Designing a minibinder against a beetle homeobox protein

The target is a homeobox domain-containing protein from Acanthoscelides obtectus, modelled with this sequence: MVLIYVSAPKTSNRRSRKPGLDRKPRQAYSAKQLERLETEFKLDKYLSVSKRMELSKALNLTEVQIKTWFQNRRTKWKKQLTTRLIQ

The starting binder has 94 residues: PSLMDKIKNKFLEFANLRKTAKNTKAAKKALKKILGRIVELAEKIIDEGPSKKEKKILIAILELAKEFDDLDDDDDDDEEIDKLMIKILELLAQ

Co-folded model of the target and the binder:
């Protein structure tokens, strides 16, 4: 039995990817979106609900996407600081 | 006051809030924000070049901050958090 055939079917249509596809979503952020997210992170590592809603509208991203981005960015921030301390 | 004095004072604020506040989502969010401010102060000390004693304190603080940020709405990770808090308080008292 060749498991490759079961796990290989993928579509090339990225814009039509739907919840029915069994793959983990990866958010590709535009350069403008990333620039704004990084600017806001430098100002405040933890977003208020109101700022998260503002960014969601301004960047055309869901509040969950913004919340997740900040969570991941804080993890990166602490890892970088730890690496600098241990060197 | 020095940057390390600011960290000490802010960490005492964190420790007191954790001991006295109800275990709610709002309390956890406030605690995460206080730790975030402590890590910002730690970053400044790291930029300036921490002493050997300061490095030991900051490593423990970053470990706590990572563990506390990983908490979801579930509060079952109290033992590890409390162990790290005690370690940091001991280091700050020296």
């Amino acid at each position: 039995m060749v498991l490759i055939y079961v796990s290989a079917p993928k579509t090339s249509n990225r814009r039509s990817r739907k919840p029915g596809l069994d793959r983990k979503p990866r958010q590709a952020y535009s350069a403008k979106q990333l620039e704004r997210l990084e600017t806001e992170f430098k100002l405040d590592k933890y977003l208020s609900v109101s700022k998260r809603m503002e960014l969601s509208k301004a960047l055309n991203l869901t509040e969950v996407q913004i919340k997740t981005w900040f969570q991941n960015r804080r993890t990166k921030w602490k890892k970088q600081l730890t690496t600098r301390l241990i060197q | 006051p020095s940057l390390m004095d600011k960290i000490k004072n802010k960490f005492l604020e964190f420790a007191n809030l954790r001991k006295t506040a109800k275990n709610t989502k709002a309390a956890k969010k406030a605690l995460k924000k206080i730790l975030g401010r402590i890590v910002e102060l730690a970053e400044k000390i790291i930029d300036e070049g921490p002493s050997k004693k300061e490095k030991k304190i900051l490593i423990a603080i970053l470990e706590l901050a990572k563990e506390f940020d990983d908490l979801d709405d579930d509060d079952d990770d109290d033992e590890e958090i409390d162990k790290l808090m005690i370690k940091i308080l001991e280091l700050l008292a020296q």

The site combines a target loop, containing Lys45 and Tyr46, with a helical stretch bearing the basic Arg74, Lys78 and Arg84 and the hydrophobic Trp77, Leu81 and Leu85. The binder faces it with helices 2 and 3.

All structures and effects on binding here come from computer modelling, and none is measured. Each step makes substitutions in the binder and is compared with the reference, the best design so far, which is initially the starting sequence.

1. What does Lys33Pro + Leu62Phe do? Prediction: binding is reduced. In helix 2, Pro33 rests on target Tyr46, which lysine only grazes. In helix 3, Phe62 trades leucine's contact with target Lys78 for Leu85, and binder Lys66 also loses its packing on Lys78. Either helix strain from proline or the bulkier ring could be responsible.

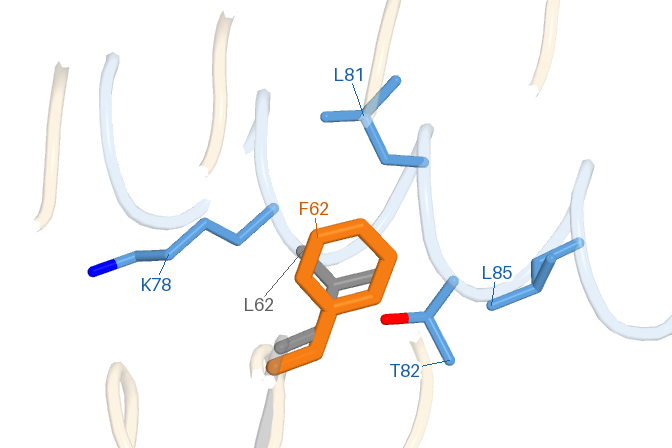
Leu62Phe beside target Lys78, Leu81, Thr82 and Leu85, with the old side chain gray, the new one orange and target residues blue. These views use one predicted model apiece and draw its polar contacts as dashes; the text follows the consensus of the predictions, so the two can differ.

2. How does Glu43Leu + Asp69Pro fare? Prediction: a large loss, with no reliable placement of the binder. In the reference, Glu43 of helix 2 hydrogen-bonds to target Trp77, while Asp69 of helix 3 forms salt bridges with target Arg74 and Lys78. Neither new side chain can make those bonds, and proline may also distort the helix.

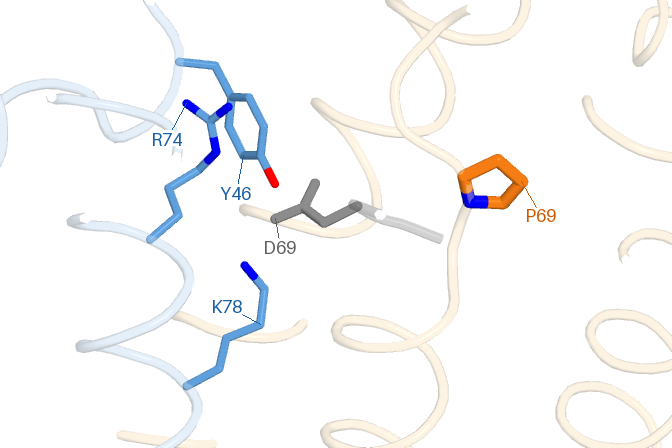
Asp69Pro, laid onto the earlier pose, with target Tyr46, Arg74 and Lys78.

3. What about two serines, Leu62Ser + Asp69Ser? Prediction: the variant comes out far behind, and its pose is uncertain. Serine is probably too small to replace Leu62 against target Lys78, Leu81 and Thr82, and it lacks the charge of Asp69. The two effects cannot be separated.

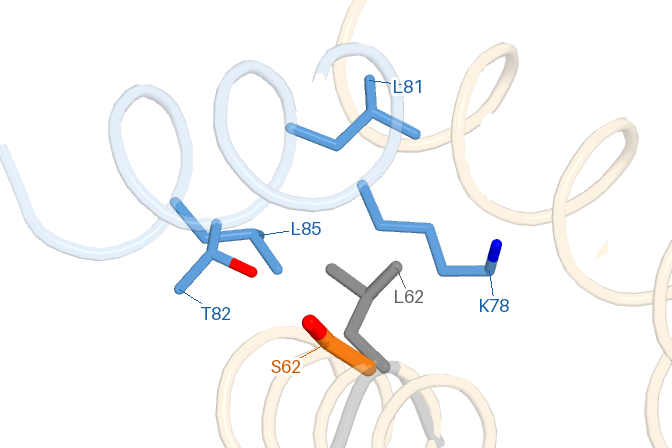
Leu62Ser, laid onto the earlier pose, with target Lys78, Leu81, Thr82 and Leu85.

4. What follows from Leu58Asn + Ala65Gly, both in helix 3? Prediction: the pair is strongly disfavored, and no dependable complex emerges. In the reference, Leu58 lies against target Leu85 and Ala65 against target Lys78. Asparagine is a poor partner for a leucine, and glycine may loosen the helix.

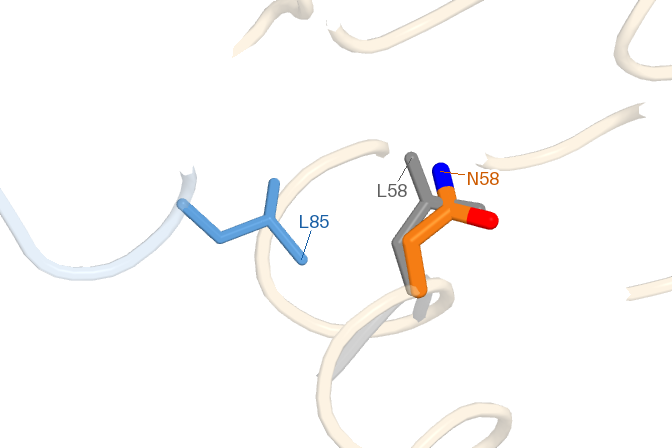
Leu58Asn, laid onto the earlier pose, with target Leu85.

5. What happens with two large rings, Val39Trp + Ala65Trp? Prediction: affinity decreases. Trp39, in helix 2, adds target Tyr46 to valine's contact with Trp77, and Trp65 still meets target Lys78. But the pose shifts: binder Leu35 reaches Tyr46, while binder Glu40 and Lys66 lose their packing on Trp77 and Lys78, respectively. The added bulk seems to displace existing contacts.

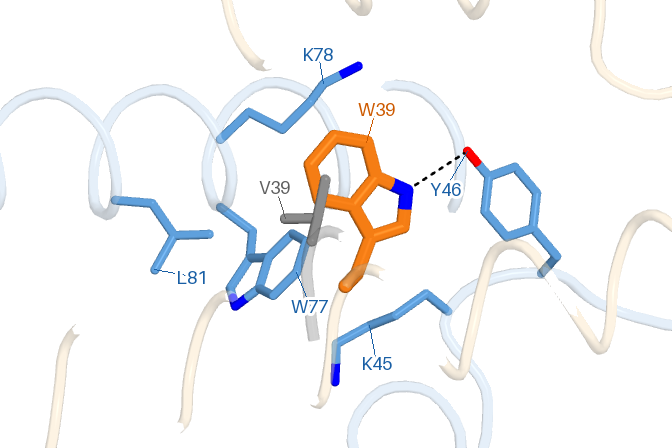
Val39Trp with target Lys45, Tyr46, Trp77, Lys78 and Leu81.

6. What comes of Lys33Arg + Asp69Glu, which preserves both charges? Prediction: binding is improved, and this becomes the reference. Where Lys33 hardly reaches the target loop, Arg33 forms a salt bridge with its Asp44 and lies against Tyr46. Glu69 gives up aspartate's hydrogen bond to Tyr46, but keeps the salt bridges to target Arg74 and Lys78 and now packs on Arg74. Binder Lys32 also gains a backbone hydrogen bond with Tyr46. Longer reach may help at either position.

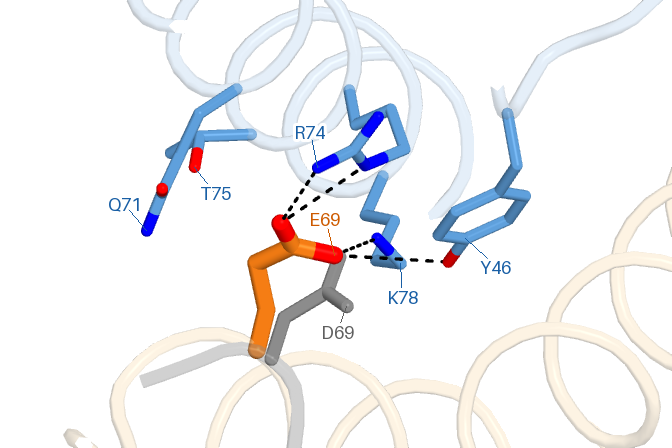
Asp69Glu with target Tyr46, Gln71, Arg74, Thr75 and Lys78.

7. How does Gly36Val + Ile88Val compare? Prediction: it comes out ahead and is the new reference. Gly36, in helix 2, offers the target almost nothing, whereas valine nestles against target Lys45, Tyr46 and Trp77. Binder Lys29 gains contact with Tyr46, although the Lys32 hydrogen bond goes. Position 88, in helix 4, makes no lasting target contact, so filling the space at 36 is the likelier, though unproven, cause.

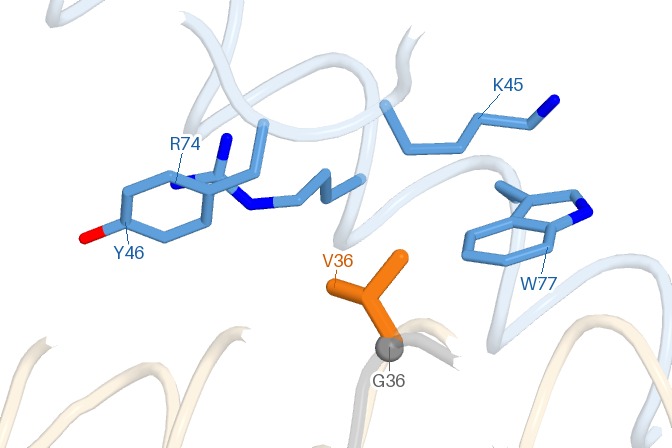
Gly36Val, with the old binder laid onto the new pose, beside target Lys45, Tyr46, Arg74 and Trp77.

8. What is the effect of Asp77Val + Asp82Asn? Prediction: binding is essentially unchanged, so the reference stays. These binder positions, in a loop and in helix 4, have no steady contact with the target before or after, which probably explains why their charges are dispensable.

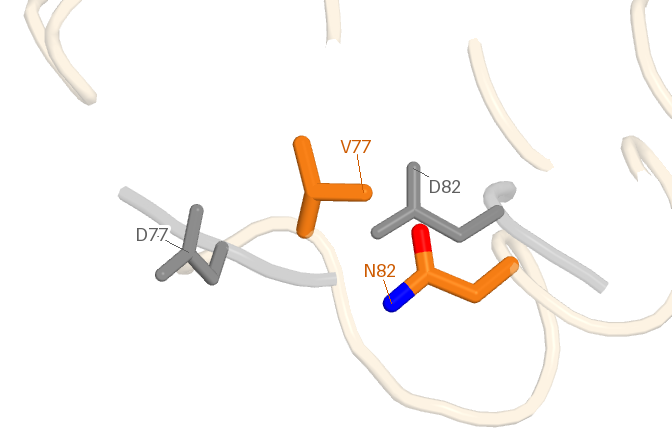
Asp77Val and Asp82Asn, with no target residue near enough to draw.

9. Where does Leu58His + Glu69Asp land? Prediction: far behind the reference. His58 still touches target Leu85, and Asp69 keeps both salt bridges but stops packing on target Arg74. Binder Arg33 loses a hydrogen bond to the backbone of target Leu47, and binder Lys66 lets go of target Lys78 and Thr82. Since the starting design docks with Asp69, the more polar residue at 58 is a suspect, though the shorter acid may contribute.

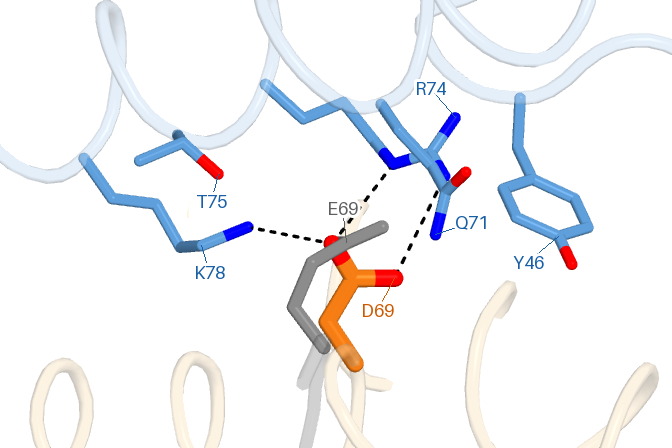
Glu69Asp with target Tyr46, Gln71, Arg74, Thr75 and Lys78.

10. What does Lys6Ile + Ile59Leu bring? Prediction: no appreciable change, and neither is kept. Position 6, in helix 1, lies outside the interface. In helix 3, Leu59 covers target Leu85 as isoleucine does, one hydrophobic side chain standing in for another.

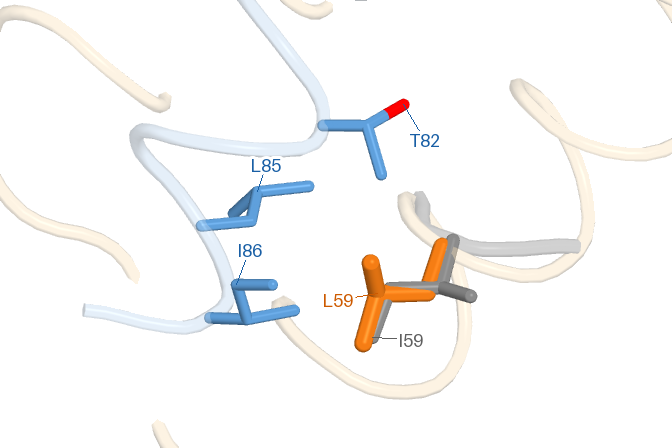
Ile59Leu with target Thr82, Leu85 and Ile86.

11. What results from Glu40Ile + Glu69Gln? Prediction: affinity decreases sharply. Ile40, in helix 2, retains contact with target Trp77 and adds Lys45. Gln69 hydrogen-bonds to target Thr75, Lys78 and the Gln71 backbone, but the salt bridges vanish, as do binder Lys29's contact with Tyr46 and Lys66's bond to Thr82. Neutral hydrogen bonds appear to be a poor replacement for charge pairing, although two acids are lost together.

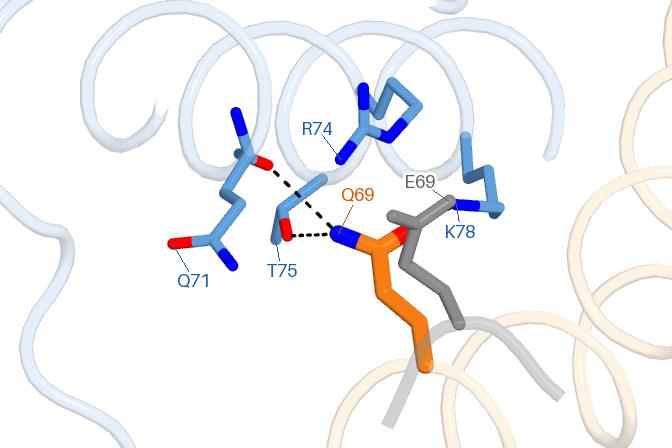
Glu69Gln with target Gln71, Arg74, Thr75 and Lys78.

12. How about Asp47Glu + Ala65Gly? Prediction: about level with the reference, which stands. At the end of helix 2, Glu47 loses aspartate's salt bridge and only brushes target Arg84, while Gly65 nearly loses touch with target Lys78. Both contacts look dispensable, which points to Leu58Asn as the likelier problem in step 4.

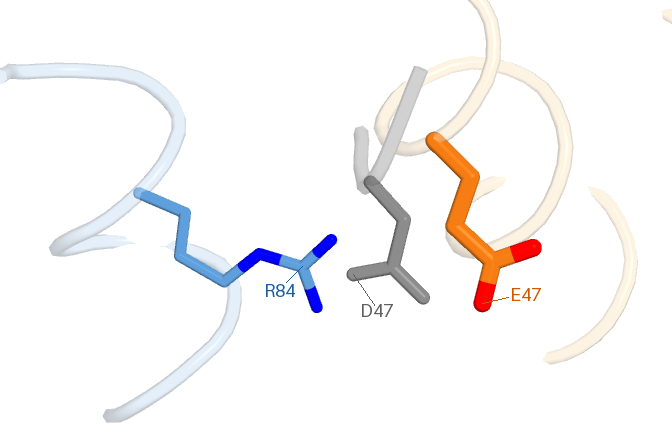
Asp47Glu with target Arg84.

13. What does Glu40Lys + Asp72Val do? Prediction: the calculation disfavors it. Lys40 rests on target Trp77 as glutamate does, and binder loop position 72 has no steady target contact. Binder Lys29 slips off target Tyr46, and Arg33 loses its bond to the target Leu47 backbone. A positive charge near target Lys45 may be unwelcome.

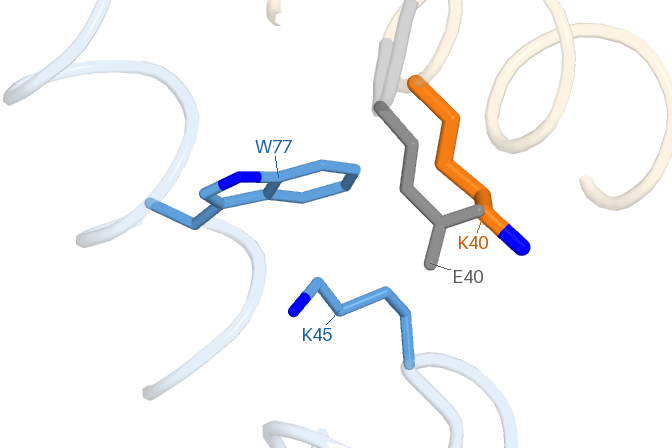
Glu40Lys with target Lys45 and Trp77.

14. What happens with the smaller side chains of Val36Ala + Ile59Val? Prediction: binding is much the same, and the reference is retained. Ala36 keeps target Lys45 and Tyr46 but misses Trp77, and Val59 still reaches target Leu85. Binder Glu69 gains a hydrogen bond to Tyr46, while Lys29's packing and Arg33's bond to Leu47 go. A methyl group may be enough at 36.

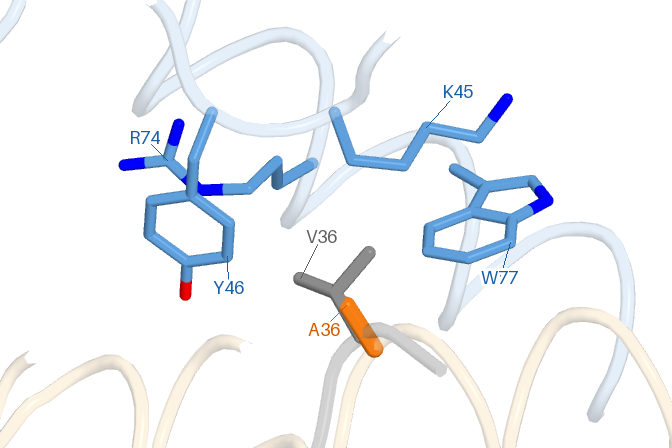
Val36Ala with target Lys45, Tyr46, Arg74 and Trp77.

15. How does Lys55Arg + Glu69Ala perform? Prediction: a steep loss. In helix 3, Arg55 replaces lysine's packing on target Leu85 with a hydrogen bond to its backbone. Ala69 makes no salt bridges and scarcely reaches target Lys78. Binder Lys29, Arg33 and Leu62 each shed a contact too. As in step 11, the missing charge at 69 is the probable cause.

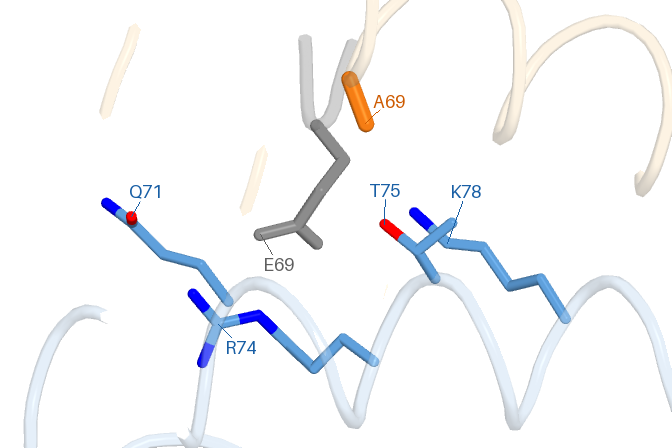
Glu69Ala with target Gln71, Arg74, Thr75 and Lys78.

16. What follows from Ile59Met + Ala65Ser? Prediction: neither gain nor loss to speak of, so the pair is set aside. Met59 extends beyond target Leu85 to Thr82 and Ile86, and Ser65 adds hydrogen bonding to alanine's packing on target Lys78. The contacts do not explain why these additions bring no benefit.

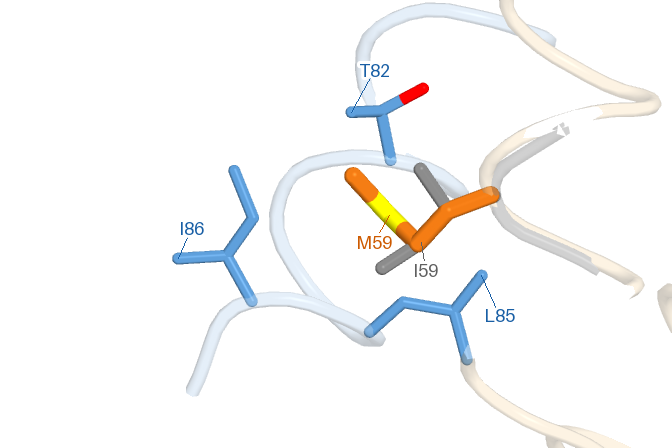
Ile59Met with target Thr82, Leu85 and Ile86.

17. And Glu40Met + Glu69Gln? Prediction: binding is greatly reduced. Met40 lies against target Lys45 and Trp77, and Gln69 hydrogen-bonds to target Thr75 and Lys78 in place of glutamate's salt bridges. Binder Lys29 and Lys66 lose the same contacts as in step 11. A different hydrophobic residue at 40 thus fails to make up for the missing acids.

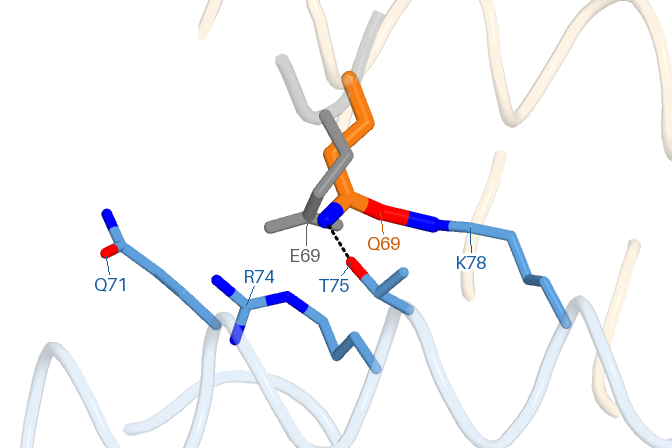
Glu69Gln with target Gln71, Arg74, Thr75 and Lys78.

18. What comes of Glu40Val + Glu43Met? Prediction: the variant falls far behind, without a trustworthy pose. Both reference glutamates touch target Trp77, and Glu43 also hydrogen-bonds to it and packs on Leu81. Other replacements at 40 still dock, whereas both variants lacking Glu43 do not, which suggests that its hydrogen bond matters.

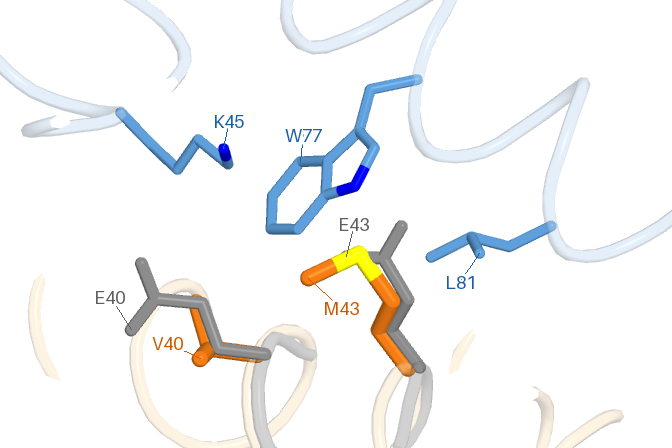
Glu43Met and Glu40Val, laid onto the earlier pose, with target Lys45, Trp77 and Leu81.

19. How does Lys29Glu + Ile59Leu fare? Prediction: affinity increases, and both substitutions are carried forward. In helix 2, Glu29 gives up most of lysine's contact with target Tyr46, while Leu59 stays on target Leu85. Binder Lys25 also comes near the like-charged target Lys67. These contacts do not explain the gain. Because Leu59 makes little difference in step 10, Glu29 is the likelier source, perhaps by making the binder more negative toward a basic target.

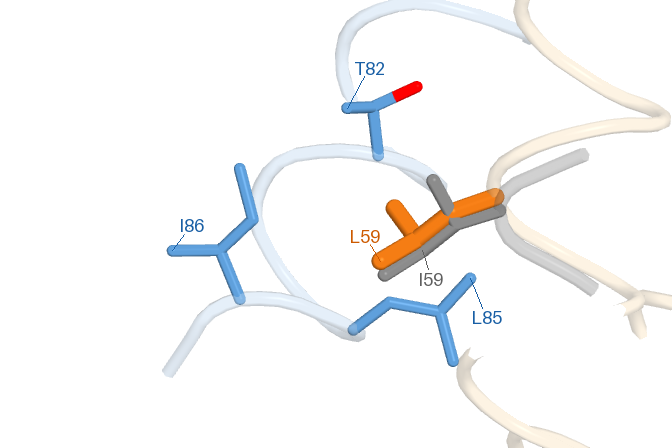
Ile59Leu with target Thr82, Leu85 and Ile86.

The best design overall carries Lys29Glu + Lys33Arg + Gly36Val + Ile59Leu + Asp69Glu + Ile88Val. It comes out far ahead of the start in the prediction, with a confidently modelled interface.

Its sequence is: PSLMDKIKNKFLEFANLRKTAKNTKAAKEALKRILVRIVELAEKIIDEGPSKKEKKILLAILELAKEFEDLDDDDDDDEEIDKLMIKVLELLAQ

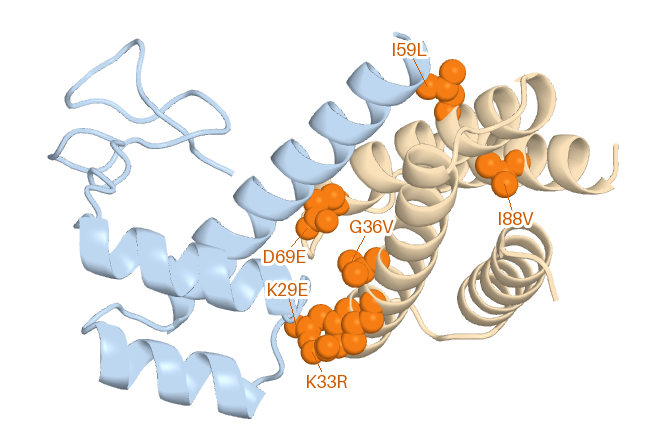
The final complex, with the target pale blue, the binder pale orange and side chains that differ from the start as orange spheres.

What does this target want from a binder? Substitutions come in pairs throughout, so assignments to single positions are inferences. Most consistently, the predictions favor an acid at binder position 69, glutamate in the best design, to pair with target Arg74 and Lys78. They also favor Glu43 bonded to target Trp77, Glu40 beside it, and leucines at 58 and 62 against the surface around target Leu81 and Leu85.

At the target's Tyr46 loop, the favored designs have arginine at 33, valine or alanine at 36, and, in the best of them, glutamate at 29. Position 59 accepts a range of hydrophobic side chains, 65 accepts small ones, and the salt bridge from 47 appears optional.

The calculations advise against neutral residues at 69, hydrophobic ones at 43, polar ones at 58, serine at 62 and lysine at 40. They likewise disfavor variants with prolines in the contacting helices or added aromatic bulk at 39, 62 and 65, where a larger side chain tends to come with lost contacts nearby.